# Substitutions in a minibinder against a Bacteroides sorting domain protein

The target is a secretion system C-terminal sorting domain-containing protein from Bacteroides.

Target sequence: MKLDDFTGVLSLEHLDVNTMVYLYSEQGELIGKIHSTKSSATFTLPQKGMYVLVIHCLSYPVEVRRVIY

Starting binder: SSSAESKKMSRKELEELFAEDISTGKILLRTLQRHAAAGKSYSEESQVVFAVLTKILDELKEILSYVGKAEMERQYDALVNAVREFLAKQ

Folding the sequences together gives this model.
Amino acid sequence: MKLDDFTGVLSLEHLDVNTMVYLYSEQGELIGKIHSTKSSATFTLPQKGMYVLVIHCLSYPVEVRRVIY
Amino acid sequence: SSSAESKKMSRKELEELFAEDISTGKILLRTLQRHAAAGKSYSEESQVVFAVLTKILDELKEILSYVGKAEMERQYDALVNAVREFLAKQ
Repeated sequence: MKLDDFTGVLSLEHLDVNTMVYLYSEQGELIGKIHSTKSSATFTLPQKGMYVLVIHCLSYPVEVRRVIY
Repeated sequence: SSSAESKKMSRKELEELFAEDISTGKILLRTLQRHAAAGKSYSEESQVVFAVLTKILDELKEILSYVGKAEMERQYDALVNAVREFLAKQ
């Protein structure tokens, strides 16, 4: 996972097939939702702040990542 | 998972993880509340968020068993109570 601090582009790599990725703002709003069919996904963060990334693949435990922009 | 990772962490690192998980748990609860207000309490998204929130609560309780400070326990109890109140309204 890599964040471009200048552009606010968050990049996810090495995603397993059929992974659901959810990005929430610190206010609890859904910023983006991707059903990955590729190994990568991107989000553009609308403003500075903290975000919560939820990664769910059926075969694995749900993962949570914190992103600070 | 959380048990193995918790055993590898220092007391200070566990306290920092706890604070982060409290913050994340609050955000996830806020998300569930927004979904419920929009009439989407039982959507796939809400189910995934709730599963994550449950996992966060379990991890918080585990950290408390290693690092039991009154402030941390108070924060945990407050979050659990807020989740219970939310569920009672569903």

All structures here are predicted, and every effect on binding is computed from their interfaces rather than measured.

Trial 1. T24->I makes predicted binding much stronger. In the binder's first helix, T24 rests against target V52 and hydrogen bonds to target R66. Isoleucine gives up the bond and packs against both, suggesting that this strand surface suits a nonpolar side chain. Elsewhere, binder D21 loses its salt bridge to target R66, while binder E45 trades one with target K33 for packing and a hydrogen bond with target Y24. This variant becomes the baseline.

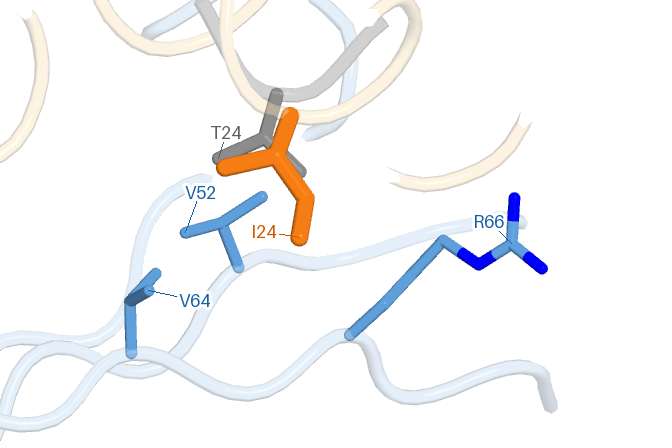
T24->I beside target V52, V64 and R66, with the old side chain in gray, the new one in orange and target residues in blue. Each close-up shows one of several predicted models, with close polar atoms joined by dashes; a bond that most other predictions lack is treated as absent in the text.

Trial 2. S23->W yields a binder predicted to grip the target less firmly than the baseline. In helix 1, S23 only grazes target M50 and R66, whereas tryptophan lies against these and target E26, Y51 and V52. However, binder I24 loses its packing, and binder I27 parts from target M50. The bulky ring probably gains its contacts at its neighbors' expense, and serine stays.

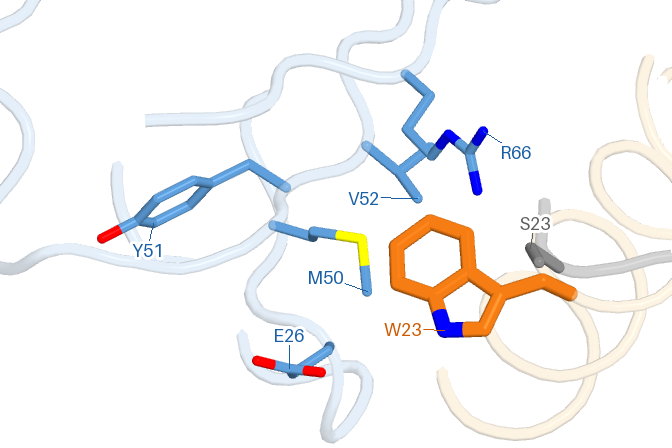
S23->W with target E26, M50, Y51, V52 and R66.

Trial 3. With R30->D/R34->Q/E45->L, the binder is expected to grip the target far worse. In the baseline, binder R30 and R34 hydrogen bond to the backbone of a target loop at E26 and Q27, while E45 in helix 2 bonds to target Y24. The variant cannot be placed reliably on the target. Loss of these polar links is a plausible cause, but no single substitution can be blamed.

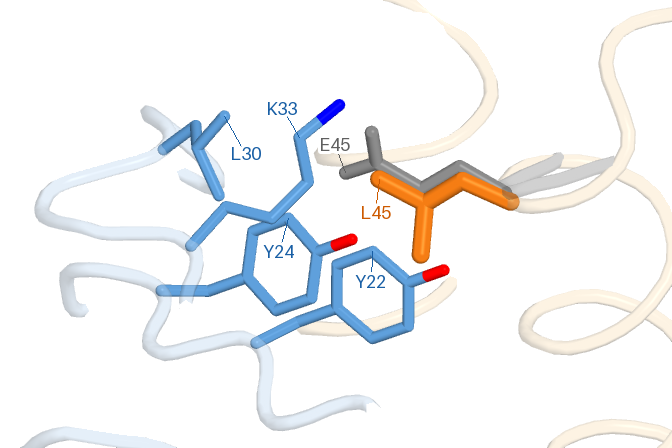
E45->L, overlaid on the baseline's pose, with target Y22, Y24, L30 and K33.

Trial 4. Were the binder to take on I27->R/L28->W/R34->Q, the predicted result would be a large loss of binding. All three sit in helix 1, where I27 contacts target E26, M50 and V52, L28 skims target V52 and V54, and R34 holds the target loop. The variant's placement is uncertain. Charge and bulk may fit poorly against the largely nonpolar patch, and glutamine may fall short of the loop.

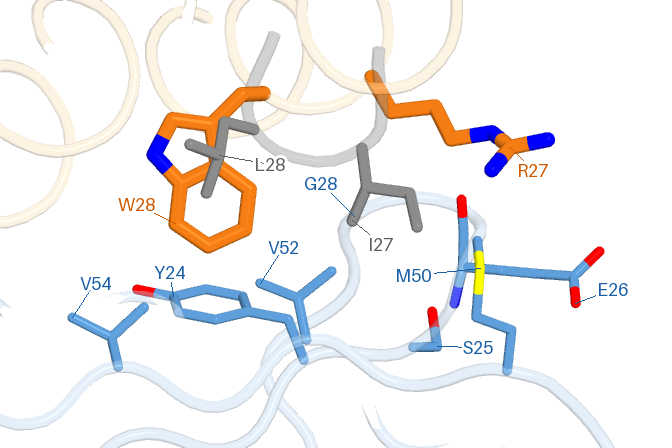
I27->R/L28->W near target Y24, E26, M50, V52 and V54.

Trial 5. E20->N makes computed binding weaker. In helix 1, E20 lies against target R66, and asparagine keeps that contact while adding a hydrogen bond. The contacts alone therefore do not explain the decline. One possibility is that a negative charge near the arginine is worth more than a neutral hydrogen bond.

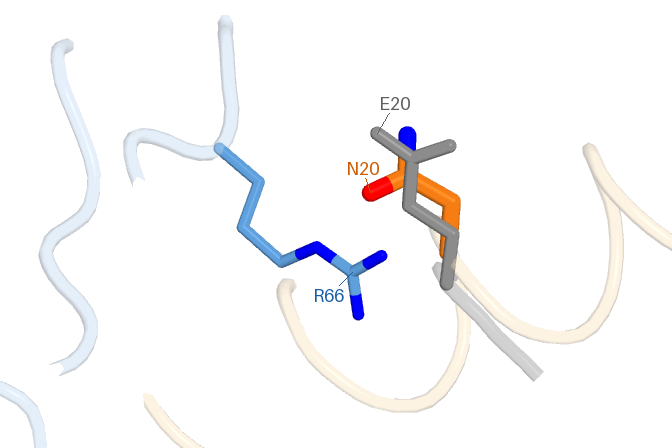
E20->N next to target R66.

Trial 6. L28->K/R34->V/I56->N yields a binder whose modelled grip is far less firm than the baseline's. Binder L28 lightly touches target V52 and V54, and I56 in helix 2 just reaches target V64. No dependable complex emerges for the variant. Polar replacements could disturb these nonpolar surroundings or the binder's own fold, and valine cannot reproduce the bond from binder R34 to the backbone of target Q27.

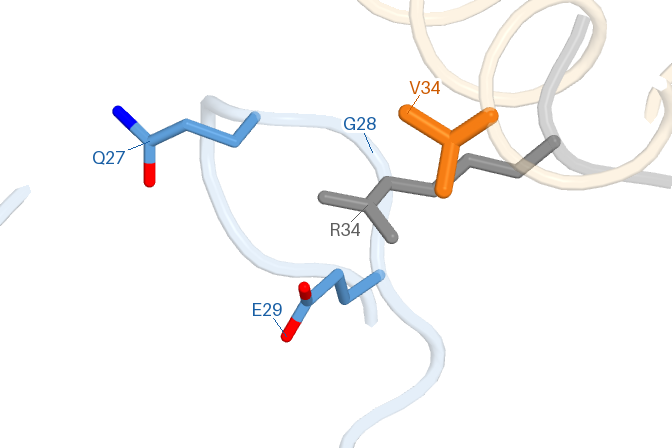
R34->V beside target Q27, G28 and E29.

Trial 7. With R34->M, the binder is predicted to grip the target much worse. Methionine preserves arginine's packing against target G28 and E29 but loses the hydrogen bond to the backbone of target Q27. Binder I24 also parts from target R66, and binder E45 shifts from target Y24 back to K33. Since this substitution stands alone, it suggests that position 34 needs arginine's polar tip as well as a long side chain.

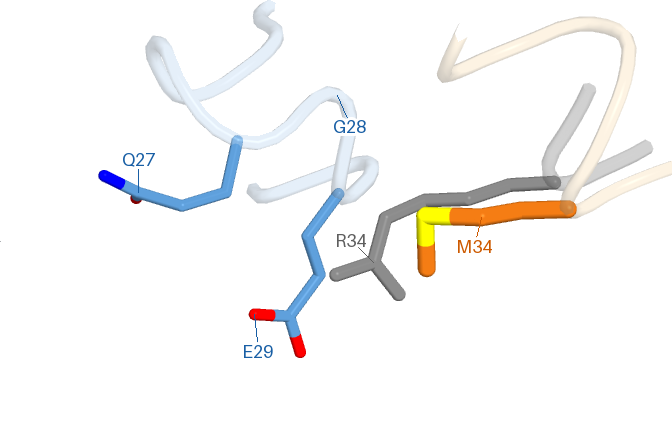
R34->M with target Q27, G28 and E29.

Trial 8. Were the binder to adopt E20->D/R30->H/E44->D, a large loss of binding would be expected. In the baseline, binder E20 touches target R66, binder R30 engages target E26 and Q27, and E44 in helix 2 has no consistent target partner. The variant's contacts cannot be assigned with confidence. Histidine may be too short to replace arginine at the loop, although its effect is not separated from the others.

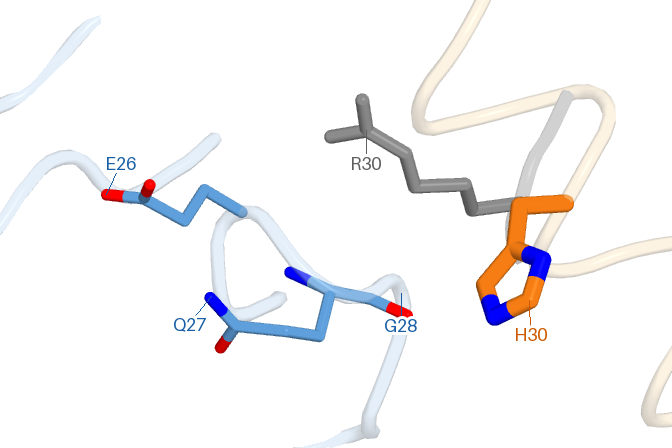
R30->H near target E26, Q27 and G28.

Trial 9. R30->Y/E45->Q/K55->M makes predicted binding far weaker. Each original residue hydrogen bonds to the target: R30 to the backbone of target E26, E45 to target Y24, and K55 in helix 2 to the backbone of target V62. Methionine cannot donate such a bond, and tyrosine and glutamine alter geometry or charge. Without a trustworthy structure for the variant, these remain possible causes only.

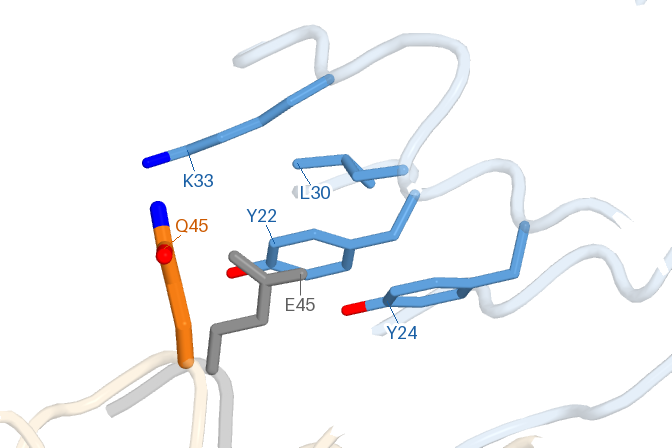
E45->Q with target Y22, Y24, L30 and K33.

Trial 10. R30->N yields a binder computed to hold the target much less firmly than the baseline. Arginine bonds to the backbone of target E26 and lies along target Q27, whereas asparagine bonds only to the Q27 backbone. Binder E45 again leaves target Y24 for K33. A hydrogen bond somewhere on the loop is apparently not enough, and arginine's reach or charge probably matters.

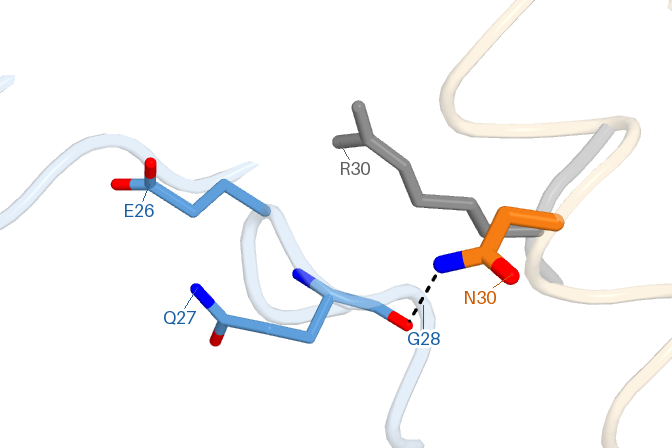
R30->N beside target E26, Q27 and G28.

Trial 11. With V49->I, the binder's predicted grip is far worse. Both side chains pack from helix 2 against target Y24. Binder E45 stops packing against that ring, while binder S23 gains contact with target M50. These small shifts do not account for so large a decline, though there may be little room for the extra carbon beside the tyrosine.

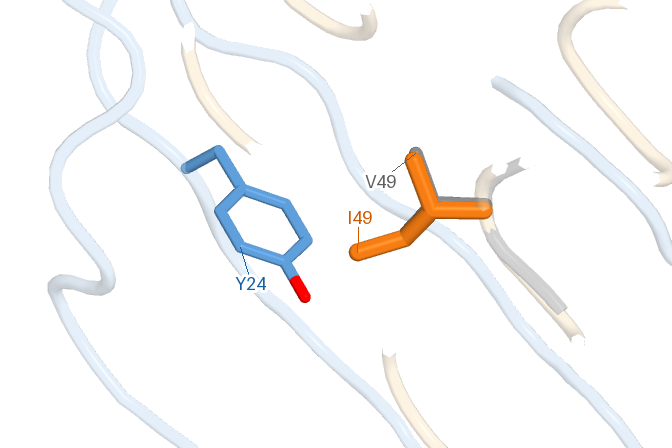
V49->I next to target Y24.

Trial 12. Were the binder to take on I27->V, the computed result would be a large improvement in binding. Valine retains isoleucine's contacts with target E26 and V52. In this model it gives up target M50, which binder S23 now packs against. The smaller side chain may let helix 1 settle more comfortably on the target. The substitution joins T24->I in the baseline.

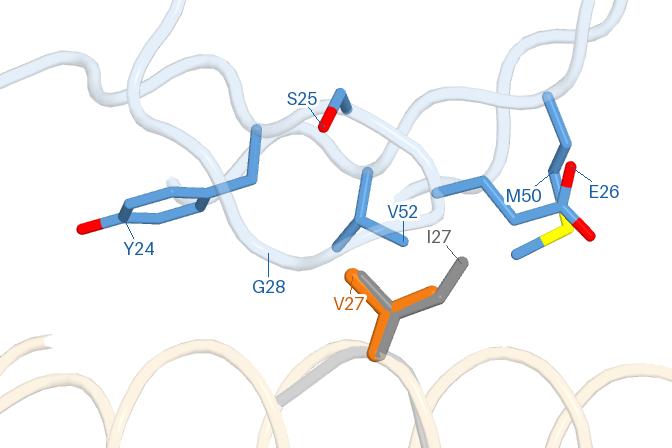
I27->V among target Y24, E26, G28, M50 and V52.

Trial 13. K89->Q makes no appreciable difference to predicted binding. The position lies in helix 3, near the binder's C terminus, where neither lysine nor glutamine keeps in contact with the target. That likely explains why removing the charge matters so little, and the baseline is unchanged.

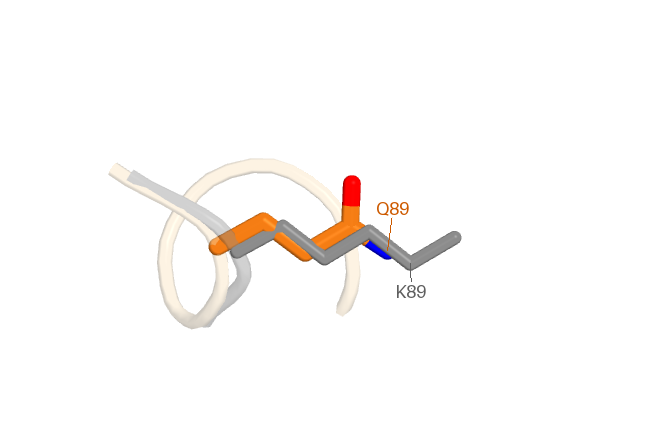
K89->Q, with no target residue near enough to draw.

Trial 14. T31->V/V52->A/K89->Q yields a binder expected to grip the target more firmly than the baseline. In helix 1, V31 keeps threonine's packing against target Y24 and G28 but drops the hydrogen bond to the G28 backbone. In helix 2, A52 still touches target V62 but no longer reaches target V64. Binder E45 also stops packing against target Y24. Since K89->Q alone is neutral, the gain probably comes from a less polar position 31, a smaller position 52, or both. All three substitutions enter the baseline.

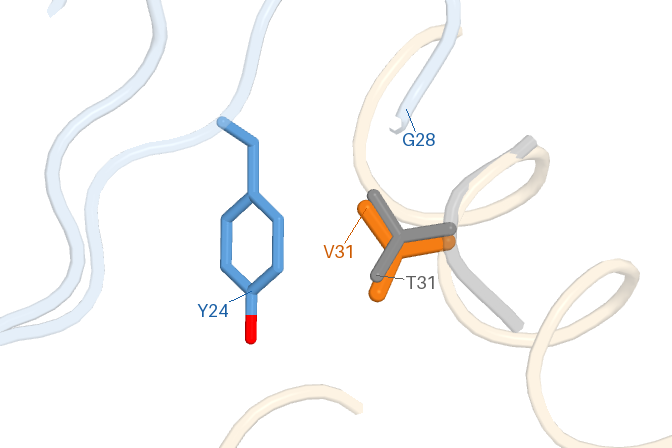
T31->V with target Y24 and G28.

Trial 15. With A38->S, the binder is predicted to grip the target about the same. Neither residue at this helix 1 position makes a lasting target contact, so the added hydroxyl seems to have no partner across the interface. Alanine stays.

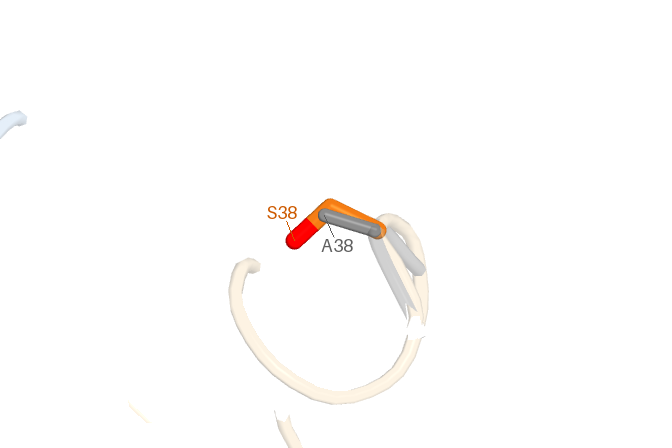
A38->S, with no target residue close enough to show.

Trial 16. Were the binder to adopt V27->I/L28->Y/H35->F, the modelled result would be a large loss of binding. Along helix 1 of the baseline, V27 packs against target E26, M50 and V52, L28 brushes target V52, V54 and V64, and H35 grazes target Y24. The variant has no reliable placement. Restoring isoleucine reverses the favorable substitution of trial 12 and likely contributes, while the new aromatic side chains may add crowding.

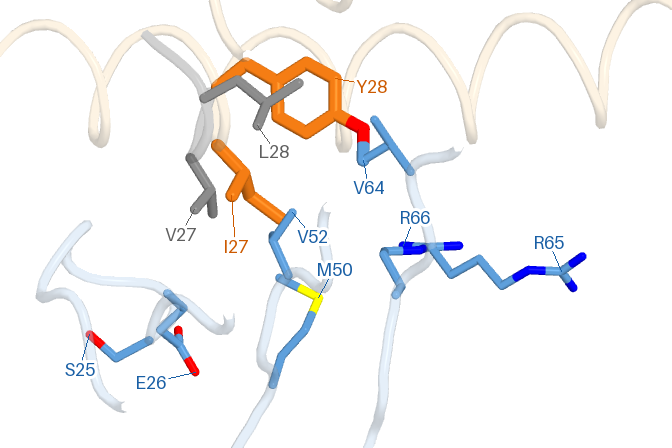
V27->I/L28->Y near target E26, M50, V52, V64 and R66.

The best design is that of trial 14, which carries T24->I/I27->V/T31->V/V52->A/K89->Q. Its interface is confidently modelled, and it is predicted to bind far better than the starting binder.

Final binder: SSSAESKKMSRKELEELFAEDISIGKVLLRVLQRHAAAGKSYSEESQVVFAALTKILDELKEILSYVGKAEMERQYDALVNAVREFLAQQ

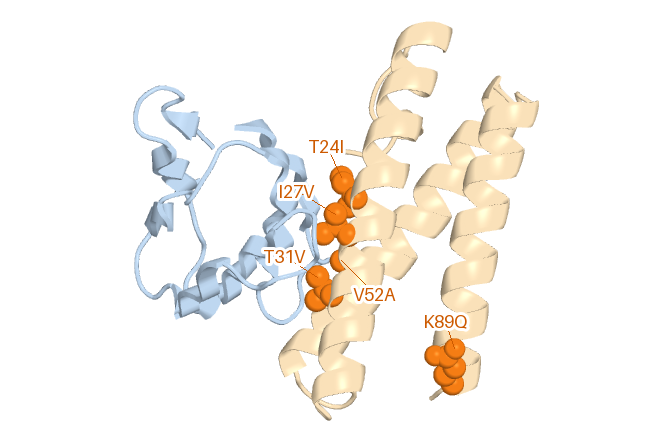
The final complex, with the target in pale blue, the binder in pale orange and side chains that differ from the start as orange spheres.

The predictions favor a binder that lays compact nonpolar side chains on the target's strands and reaches its E26 to E29 loop with arginines. In helix 1, this means isoleucine at 24 against target V52 and R66, valine at 27 against target E26, M50 and V52, and arginines at 30 and 34 bonding to the loop backbone. Near target R66, glutamate is preferred to asparagine at binder position 20, and serine to tryptophan at 23.

In helix 2, valine is favored at 49 against target Y24. Binder E45 bonds to target Y24, binder V48 rests on target Y22 and H56, and binder K55 bonds to the backbone of target V62, though none of these is tested alone. Binder V31 and A52 are supported only in combination, while positions 38 and 89 tolerate the substitutions tried.

The predictions argue against extra bulk at binder positions 23, 27 and 49, and against replacing R30 or R34. They also caution against valuing contacts for their own sake, since an added hydrogen bond can accompany weaker predicted binding, and trading one for well-fitted nonpolar packing can strengthen it.